# Reading an antibody interface with antitoxin HigA

The target was HigA, an antitoxin from Eubacteriales, or possibly one domain of it. Its binding site spanned several helices and their connecting loops, and the binder was an antibody Fv.

Target sequence: MDDLKRHLQESLNDPAFRKVWAETEPEYQVVRQLIATRLNKGLTQKELAKLVGTTQSTIARIENGGQNVSIRTLSKLASALESEVKITLQPR

Starting design: VH: QVQLVQSGAEVKKPGSSVKVSCKASGGSFRYHGYHWVRQAPGQGLEWMGGIEPSDGDTDYNQRFKGRVTITADESTSTAYMELSSLRSEDTAVYYCARDDPSGDEENSLGYWGQGTLVTVSS VL: DIVMTQTPLSLSVTPGQPASISCRSSQSLLGFDDDNYLHWYLQKPGQSPQLLIYFASNRASGVPDRFSGSGSGTDFTLKISRVEAEDVGVYYCMQEVTDPPTFGQGTKLEIK

Predicted starting complex, target first:
């Protein structure tokens, strides 16, 4: 088990942390994929901001996980990154 | 607690430069935008520029025409603003302010330093 | 640059009475993500500005619920349902939908 996975499992023993984690994990995963896709295209936050008609500060806020990104906003970002959005709901 | 502590007041002569520091504590420095806003005596607020410490990217208000340089030092968690070719109209209180892009708060310029008075006089 | 116009520029209010401050922008503040990039700040006498309202209507942490923000596009309003002595100071709106961020000229609130 790597250090990140161990730290996460230790944090998940805290009921307050578990509640927050479950409520925010999908947004965090979306943000991670957004960052990876932007970097794979070789774009800075500023360059992505220009492509979608916003500010670099707004892109930074989105990528640092400070807000709930709508599917519409994600689609605009993905289009600027020449990418497609696929969303899957998985049974538990 | 996030705190922004600025360097002390300065008295400068016209034509000189000033460098104001803003030390951040109580949070991660790298992942927050830092901005400089000034206020002349009895006047409103004017944005001067900002920096993203994570990549060093800067943005400046064109009103200052290259007289402002904003930097950040991650090792000391400190942002800096240098204003050159000072004039008497640059007499103002200079504030640093921080974006809060984390999941804790979704707001711009949510934390402000105490301000640094810079007086430009002969 | 987007011009932000506040009205009134000065306001005297009896304690306990409501107050309303208008902020108008020269361009829409609606961002690409359909949020309104308009924030409100209070600068109390001798203090740094403090955030009151972000994205037009969200109260910052620790801000009393007597403060509320509303509006969209180019017209925004800050309301104080019952003014208290601690509310004195200068109120600023600010846009960040486009660079550079710009502030309104300020509205001074006084108790009469």

All structures and binding outcomes here were predicted, not measured. Numbering is sequential along each chain. Binder residues are marked VH or VL, and unmarked residues belong to HigA. Each design was made from, and compared with, the best so far, called the working design.

## The VH loops

The first design carried VH Asp55→Glu in CDR-H2, where the aspartate had only grazed Gln45. The replacement strengthened predicted binding and entered the working design. The glutamate packed against Gln45 and formed a salt bridge with Arg38. Its extra methylene probably brought the charge within reach of the arginine, outweighing repulsion from nearby Glu63.

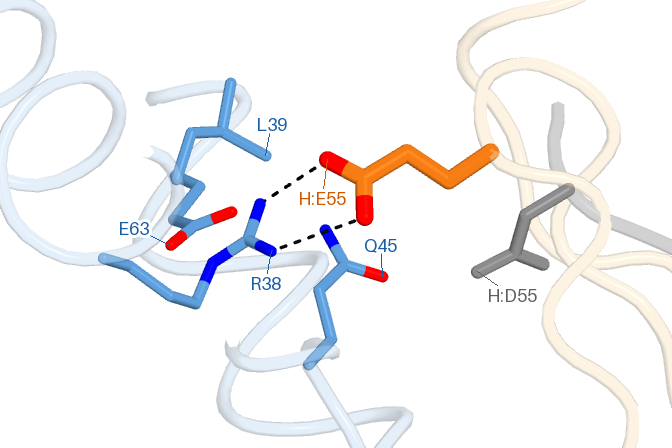
VH Asp55→Glu, with the old side chain gray, the new one orange, and target residues including Arg38, Gln45 and Glu63 blue. Only one of the repeated predictions is pictured each time, with dashes for its possible hydrogen bonds; the discussion ignores those that don't recur across predictions.

In CDR-H3, VH Asp99→Leu came with VH Asp100→Gly. The former aspartate had paired with Arg61, while the latter had no lasting contact. Predicted affinity was higher, and both replacements were kept. Each new residue only brushed Arg61, but VH His35 gained a hydrogen bond to Ser57, and VH Glu55 one to the Gln45 backbone. The loops may have settled more favorably, though neither replacement could be credited alone.

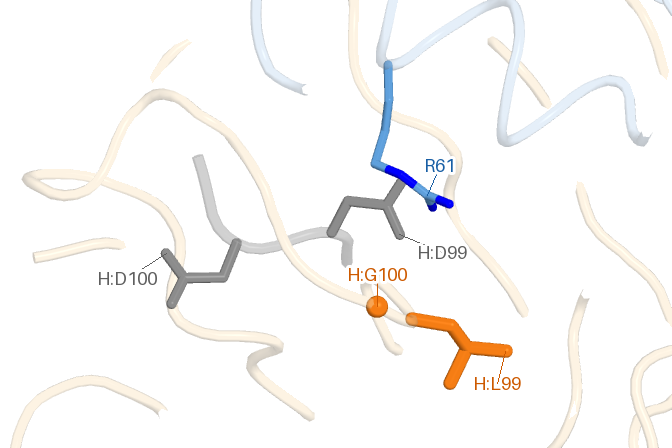
VH Asp99→Leu and VH Asp100→Gly beside Arg61, with the old binder laid onto the new pose.

## CDR-L1 and the surrounding contacts

VH Gly103→Leu was combined with VL Asp34→Glu. The glycine had shared a backbone hydrogen bond with Gly66, and the aspartate had scarcely reached Arg72. The point to note was that the pair weakened the modelled interaction, so it was dropped. The glutamate formed a salt bridge with Arg72, while the leucine merely rested against Gly66. Losing the backbone bond may have outweighed the gain.

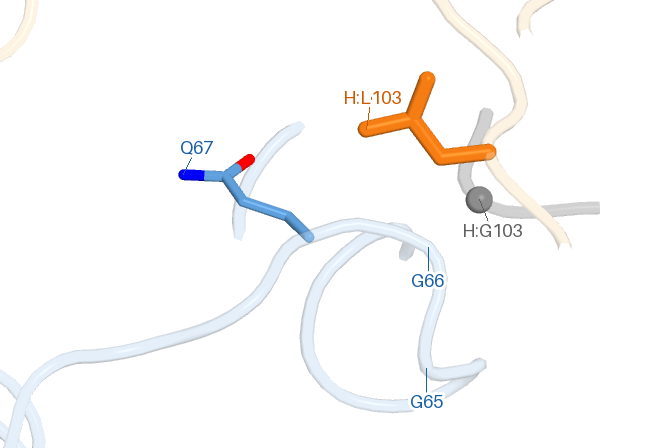
VH Gly103→Leu beside Gly65, Gly66 and Gln67.

Next came VH Asp59→Glu and VL Tyr37→Val. The aspartate had paired with Lys46; the tyrosine had lain against Thr58 and hydrogen-bonded to Gln67. According to the prediction, this design was far worse at holding HigA. The glutamate preserved the salt bridge, but the short valine made no stable contact, making it the likelier cause.

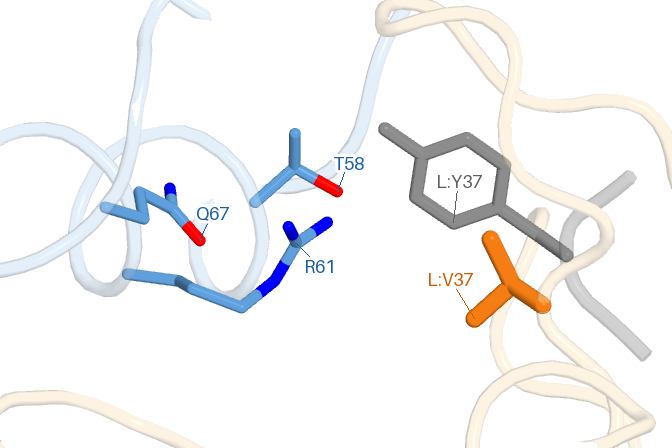
VL Tyr37→Val near Thr58, Arg61 and Gln67.

VL Asp33→Glu lengthened a side chain that had hydrogen-bonded to Gln67 and touched Thr73. Computed binding came out weaker than for the working design. The glutamate bonded to Ser70 and Thr73 instead of Gln67, and VL Phe32 lost its backbone hydrogen bond to Lys76. The added length apparently disturbed the loop's fit.

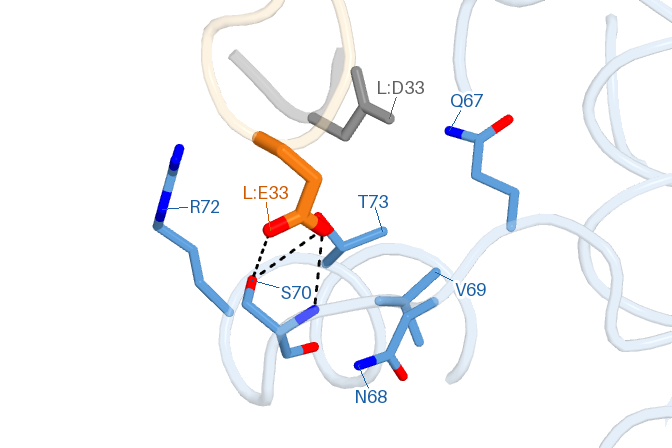
VL Asp33→Glu among Gln67, Val69, Ser70 and Thr73.

## CDR-H2 and the Gln45 region

VH Glu55→Thr accompanied VL Asp99→Lys. The glutamate had engaged Arg38 and Gln45, and the aspartate had rested on Thr55. Together they greatly destabilized the predicted complex. The binder could not be placed reliably, so contacts offered no explanation, although removing two acids and adding a lysine plausibly suited this basic site poorly.

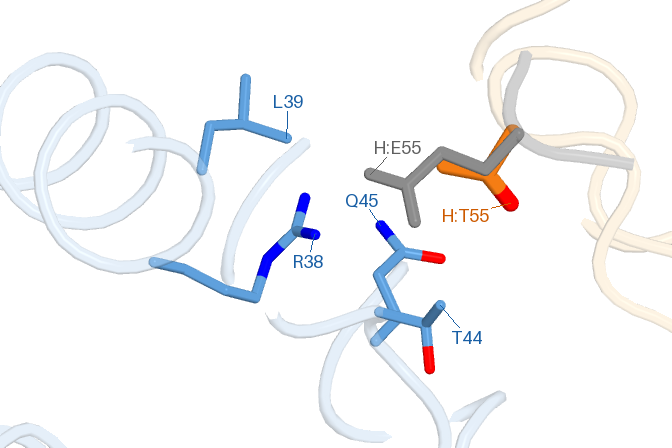
VH Glu55→Thr near Arg38 and Gln45, with the variant laid onto the earlier design's pose.

VH Glu52→Thr was joined by VH Thr58→Ala. The glutamate had packed against Gln45 and Gln56, and the original threonine's backbone had bonded to Lys46. The pair strengthened predicted binding and entered the working design. VH Thr52 hydrogen-bonded to Gln56, whereas the alanine made no persistent contact. A short hydroxyl side chain may have suited Gln56 better, but the replacements were not tested separately.

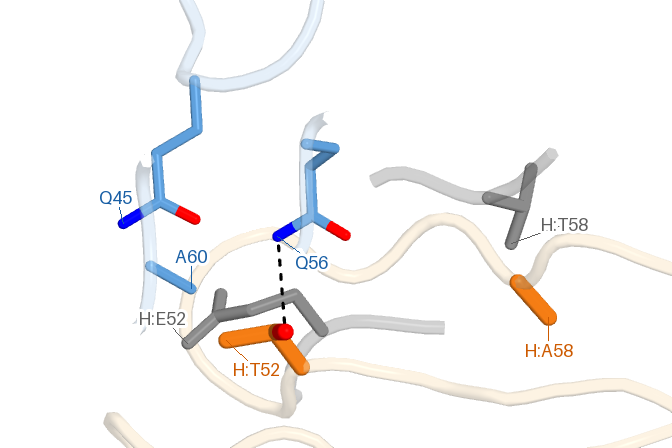
VH Glu52→Thr and VH Thr58→Ala with Gln45, Gln56 and Ala60.

VH Glu55→Leu and VH Asp59→Glu changed the salt-bridge partners of Arg38 and Lys46, respectively. Expected affinity was far lower than for the updated working design. The Lys46 bridge survived, and the leucine lay against Gln45 and Gln56. Such packing probably could not replace the charge pairing with Arg38.

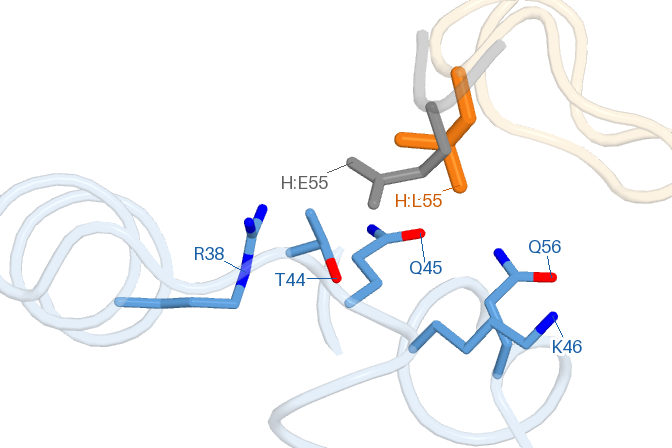
VH Glu55→Leu near Arg38, Gln45 and Gln56.

## The hydrophobic patch and the polar flanks

VL Phe32→Leu came with VL Tyr37→His. The phenylalanine had covered a largely hydrophobic patch of Val52, Thr54, Ile62, Thr73 and Leu77, while the tyrosine had engaged Thr58 and Gln67. The main result was a greatly weakened interaction in the model. The binder shifted, the leucine missed Val52, and the histidine lacked the Gln67 bond. Both side chains may have been too small.

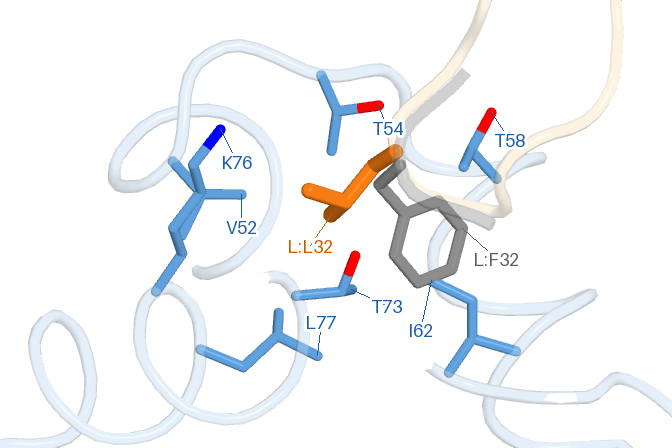
VL Phe32→Leu near Val52, Ile62 and Leu77, with the old binder laid onto the new pose.

VH Glu55→Gln and VL Tyr37→Leu altered the partner of Arg38 and Gln45 and that of Thr58 and Gln67. The prediction made this design much worse at holding the target. Glutamine kept the Gln45 contacts but could form no salt bridge, and leucine only skimmed Thr58 and Arg61. Either loss could have been responsible.

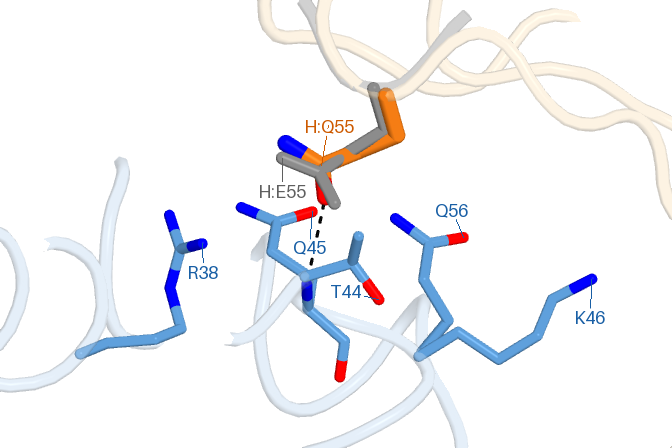
VH Glu55→Gln beside Arg38, Gln45 and Lys46.

VL Phe32→Tyr and VL Asp34→His changed the ring on the patch and an acid that now paired with Arg72. Predicted binding came out far weaker, and no dependable pose emerged. Burying a hydroxyl or losing the salt bridge might each have been costly.

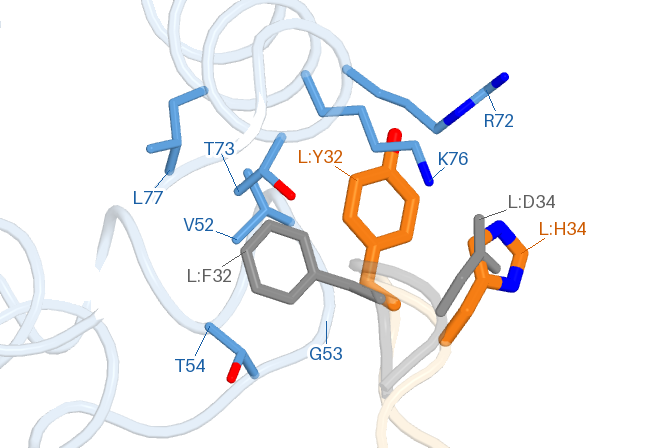
VL Phe32→Tyr and VL Asp34→His with Val52, Arg72, Lys76 and Leu77.

VL Asp33→Phe put a ring where the aspartate had met Gln67 and Thr73. The outcome was a strongly destabilized complex in the prediction, with the binder's position uncertain. A bulky nonpolar group probably did not fit this polar spot.

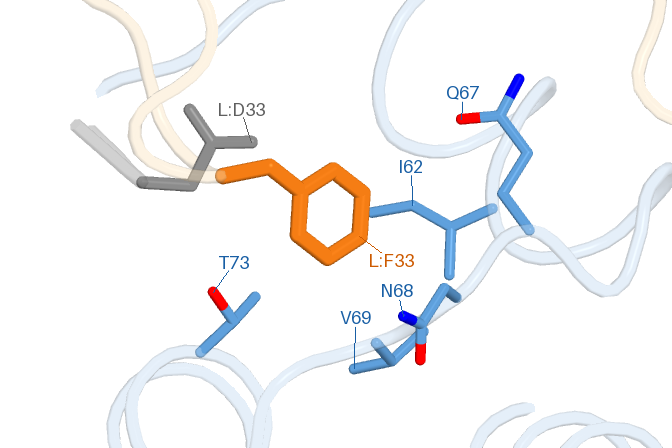
VL Asp33→Phe near Ile62, Gln67 and Thr73.

VH Glu55→Tyr and VL Asp34→Glu replaced the acids paired with Arg38 and Arg72. Together they weakened predicted binding. The tyrosine spread over Thr44, Gln45, Lys46 and Gln56, and the new glutamate bridged both Arg72 and Lys76. These gains seemingly fell short of repaying the lost Arg38 bridge.

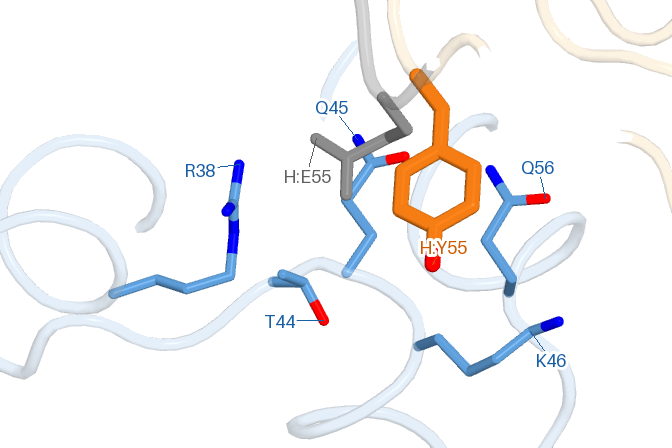
VH Glu55→Tyr with Arg38, Thr44, Gln45, Lys46 and Gln56.

VL Phe32→Gln exchanged the ring covering Val52, Ile62 and Leu77 for an amide. Computed affinity was far lower, and the model settled on no reliable arrangement. Made alone, this replacement gave the clearest suggestion that the patch needed a nonpolar partner.

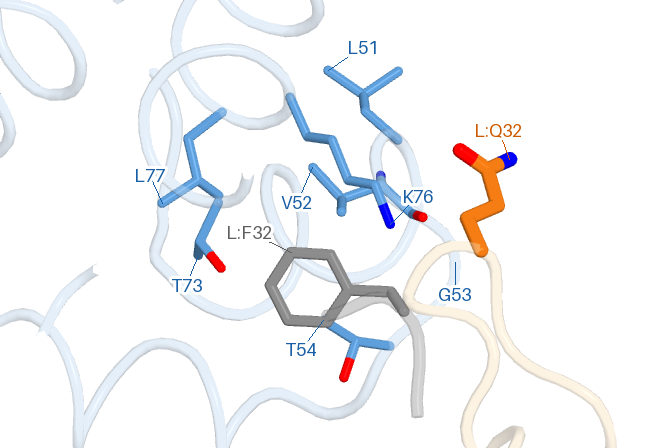
VL Phe32→Gln near Val52, Thr54, Thr73 and Leu77.

VL Phe32→Leu was also combined with VL Glu96→Gln, changing the same ring and an acid paired with Arg61. Notably, the pair greatly weakened the predicted interaction. The binder shifted, the leucine missed Val52 and Ile62, and the glutamine only brushed Thr55 and Ser57. Reduced packing and the missing salt bridge may both have contributed.

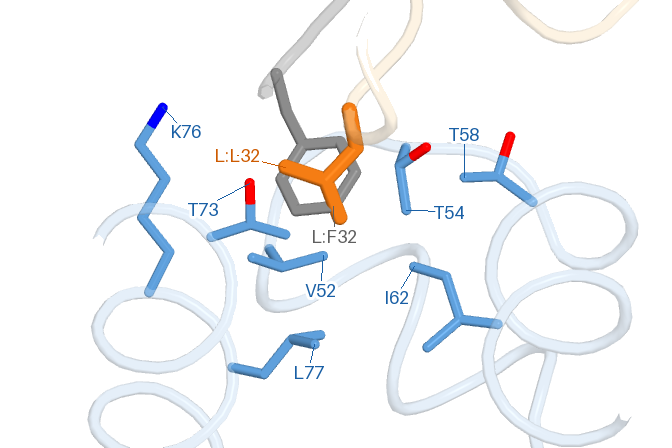
VL Phe32→Leu with Val52, Thr58, Ile62 and Leu77.

## The whole interface

The best design overall carried VH Glu52→Thr, VH Asp55→Glu, VH Thr58→Ala, VH Asp99→Leu and VH Asp100→Gly, with VL unchanged. Its interface was confidently modelled, and its predicted binding was far stronger than that of the starting design.

Final design: VH: QVQLVQSGAEVKKPGSSVKVSCKASGGSFRYHGYHWVRQAPGQGLEWMGGITPSEGDADYNQRFKGRVTITADESTSTAYMELSSLRSEDTAVYYCARLGPSGDEENSLGYWGQGTLVTVSS VL: DIVMTQTPLSLSVTPGQPASISCRSSQSLLGFDDDNYLHWYLQKPGQSPQLLIYFASNRASGVPDRFSGSGSGTDFTLKISRVEAEDVGVYYCMQEVTDPPTFGQGTKLEIK

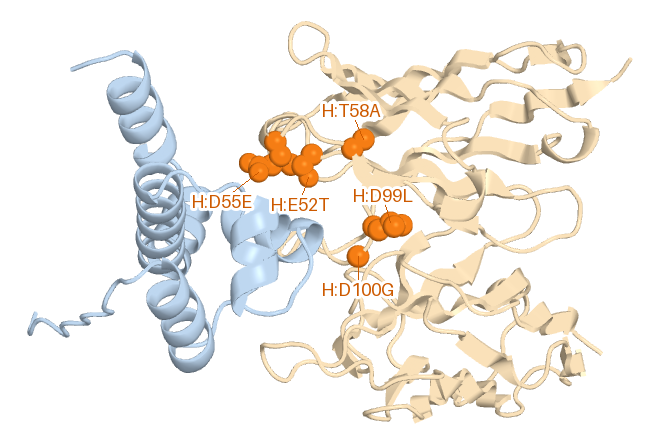
The final complex, with HigA pale blue, the binder pale orange, and side chains differing from the start as orange spheres.

The predictions favored an aromatic anchor supported by well-placed polar groups. VL Phe32 covered the hydrophobic patch, while VL Tyr37 and the short VL Asp33 hydrogen-bonded to Gln67. Acids met the target's basic residues: VH Glu55 reached Arg38, VH Asp59 met Lys46, VL Asp34 met Arg72, and VL Glu96 met Arg61. Acids were not favored everywhere, however, since paired replacements supported threonine at VH 52, leucine at VH 99 and glycine at VH 100.

The predictions argued most directly against shortening VH Glu55, enlarging VL Asp33 or making VL Phe32 polar. On the evidence of paired replacements only, they also disfavored neutralizing VH Glu55 and shrinking VL Phe32 or VL Tyr37.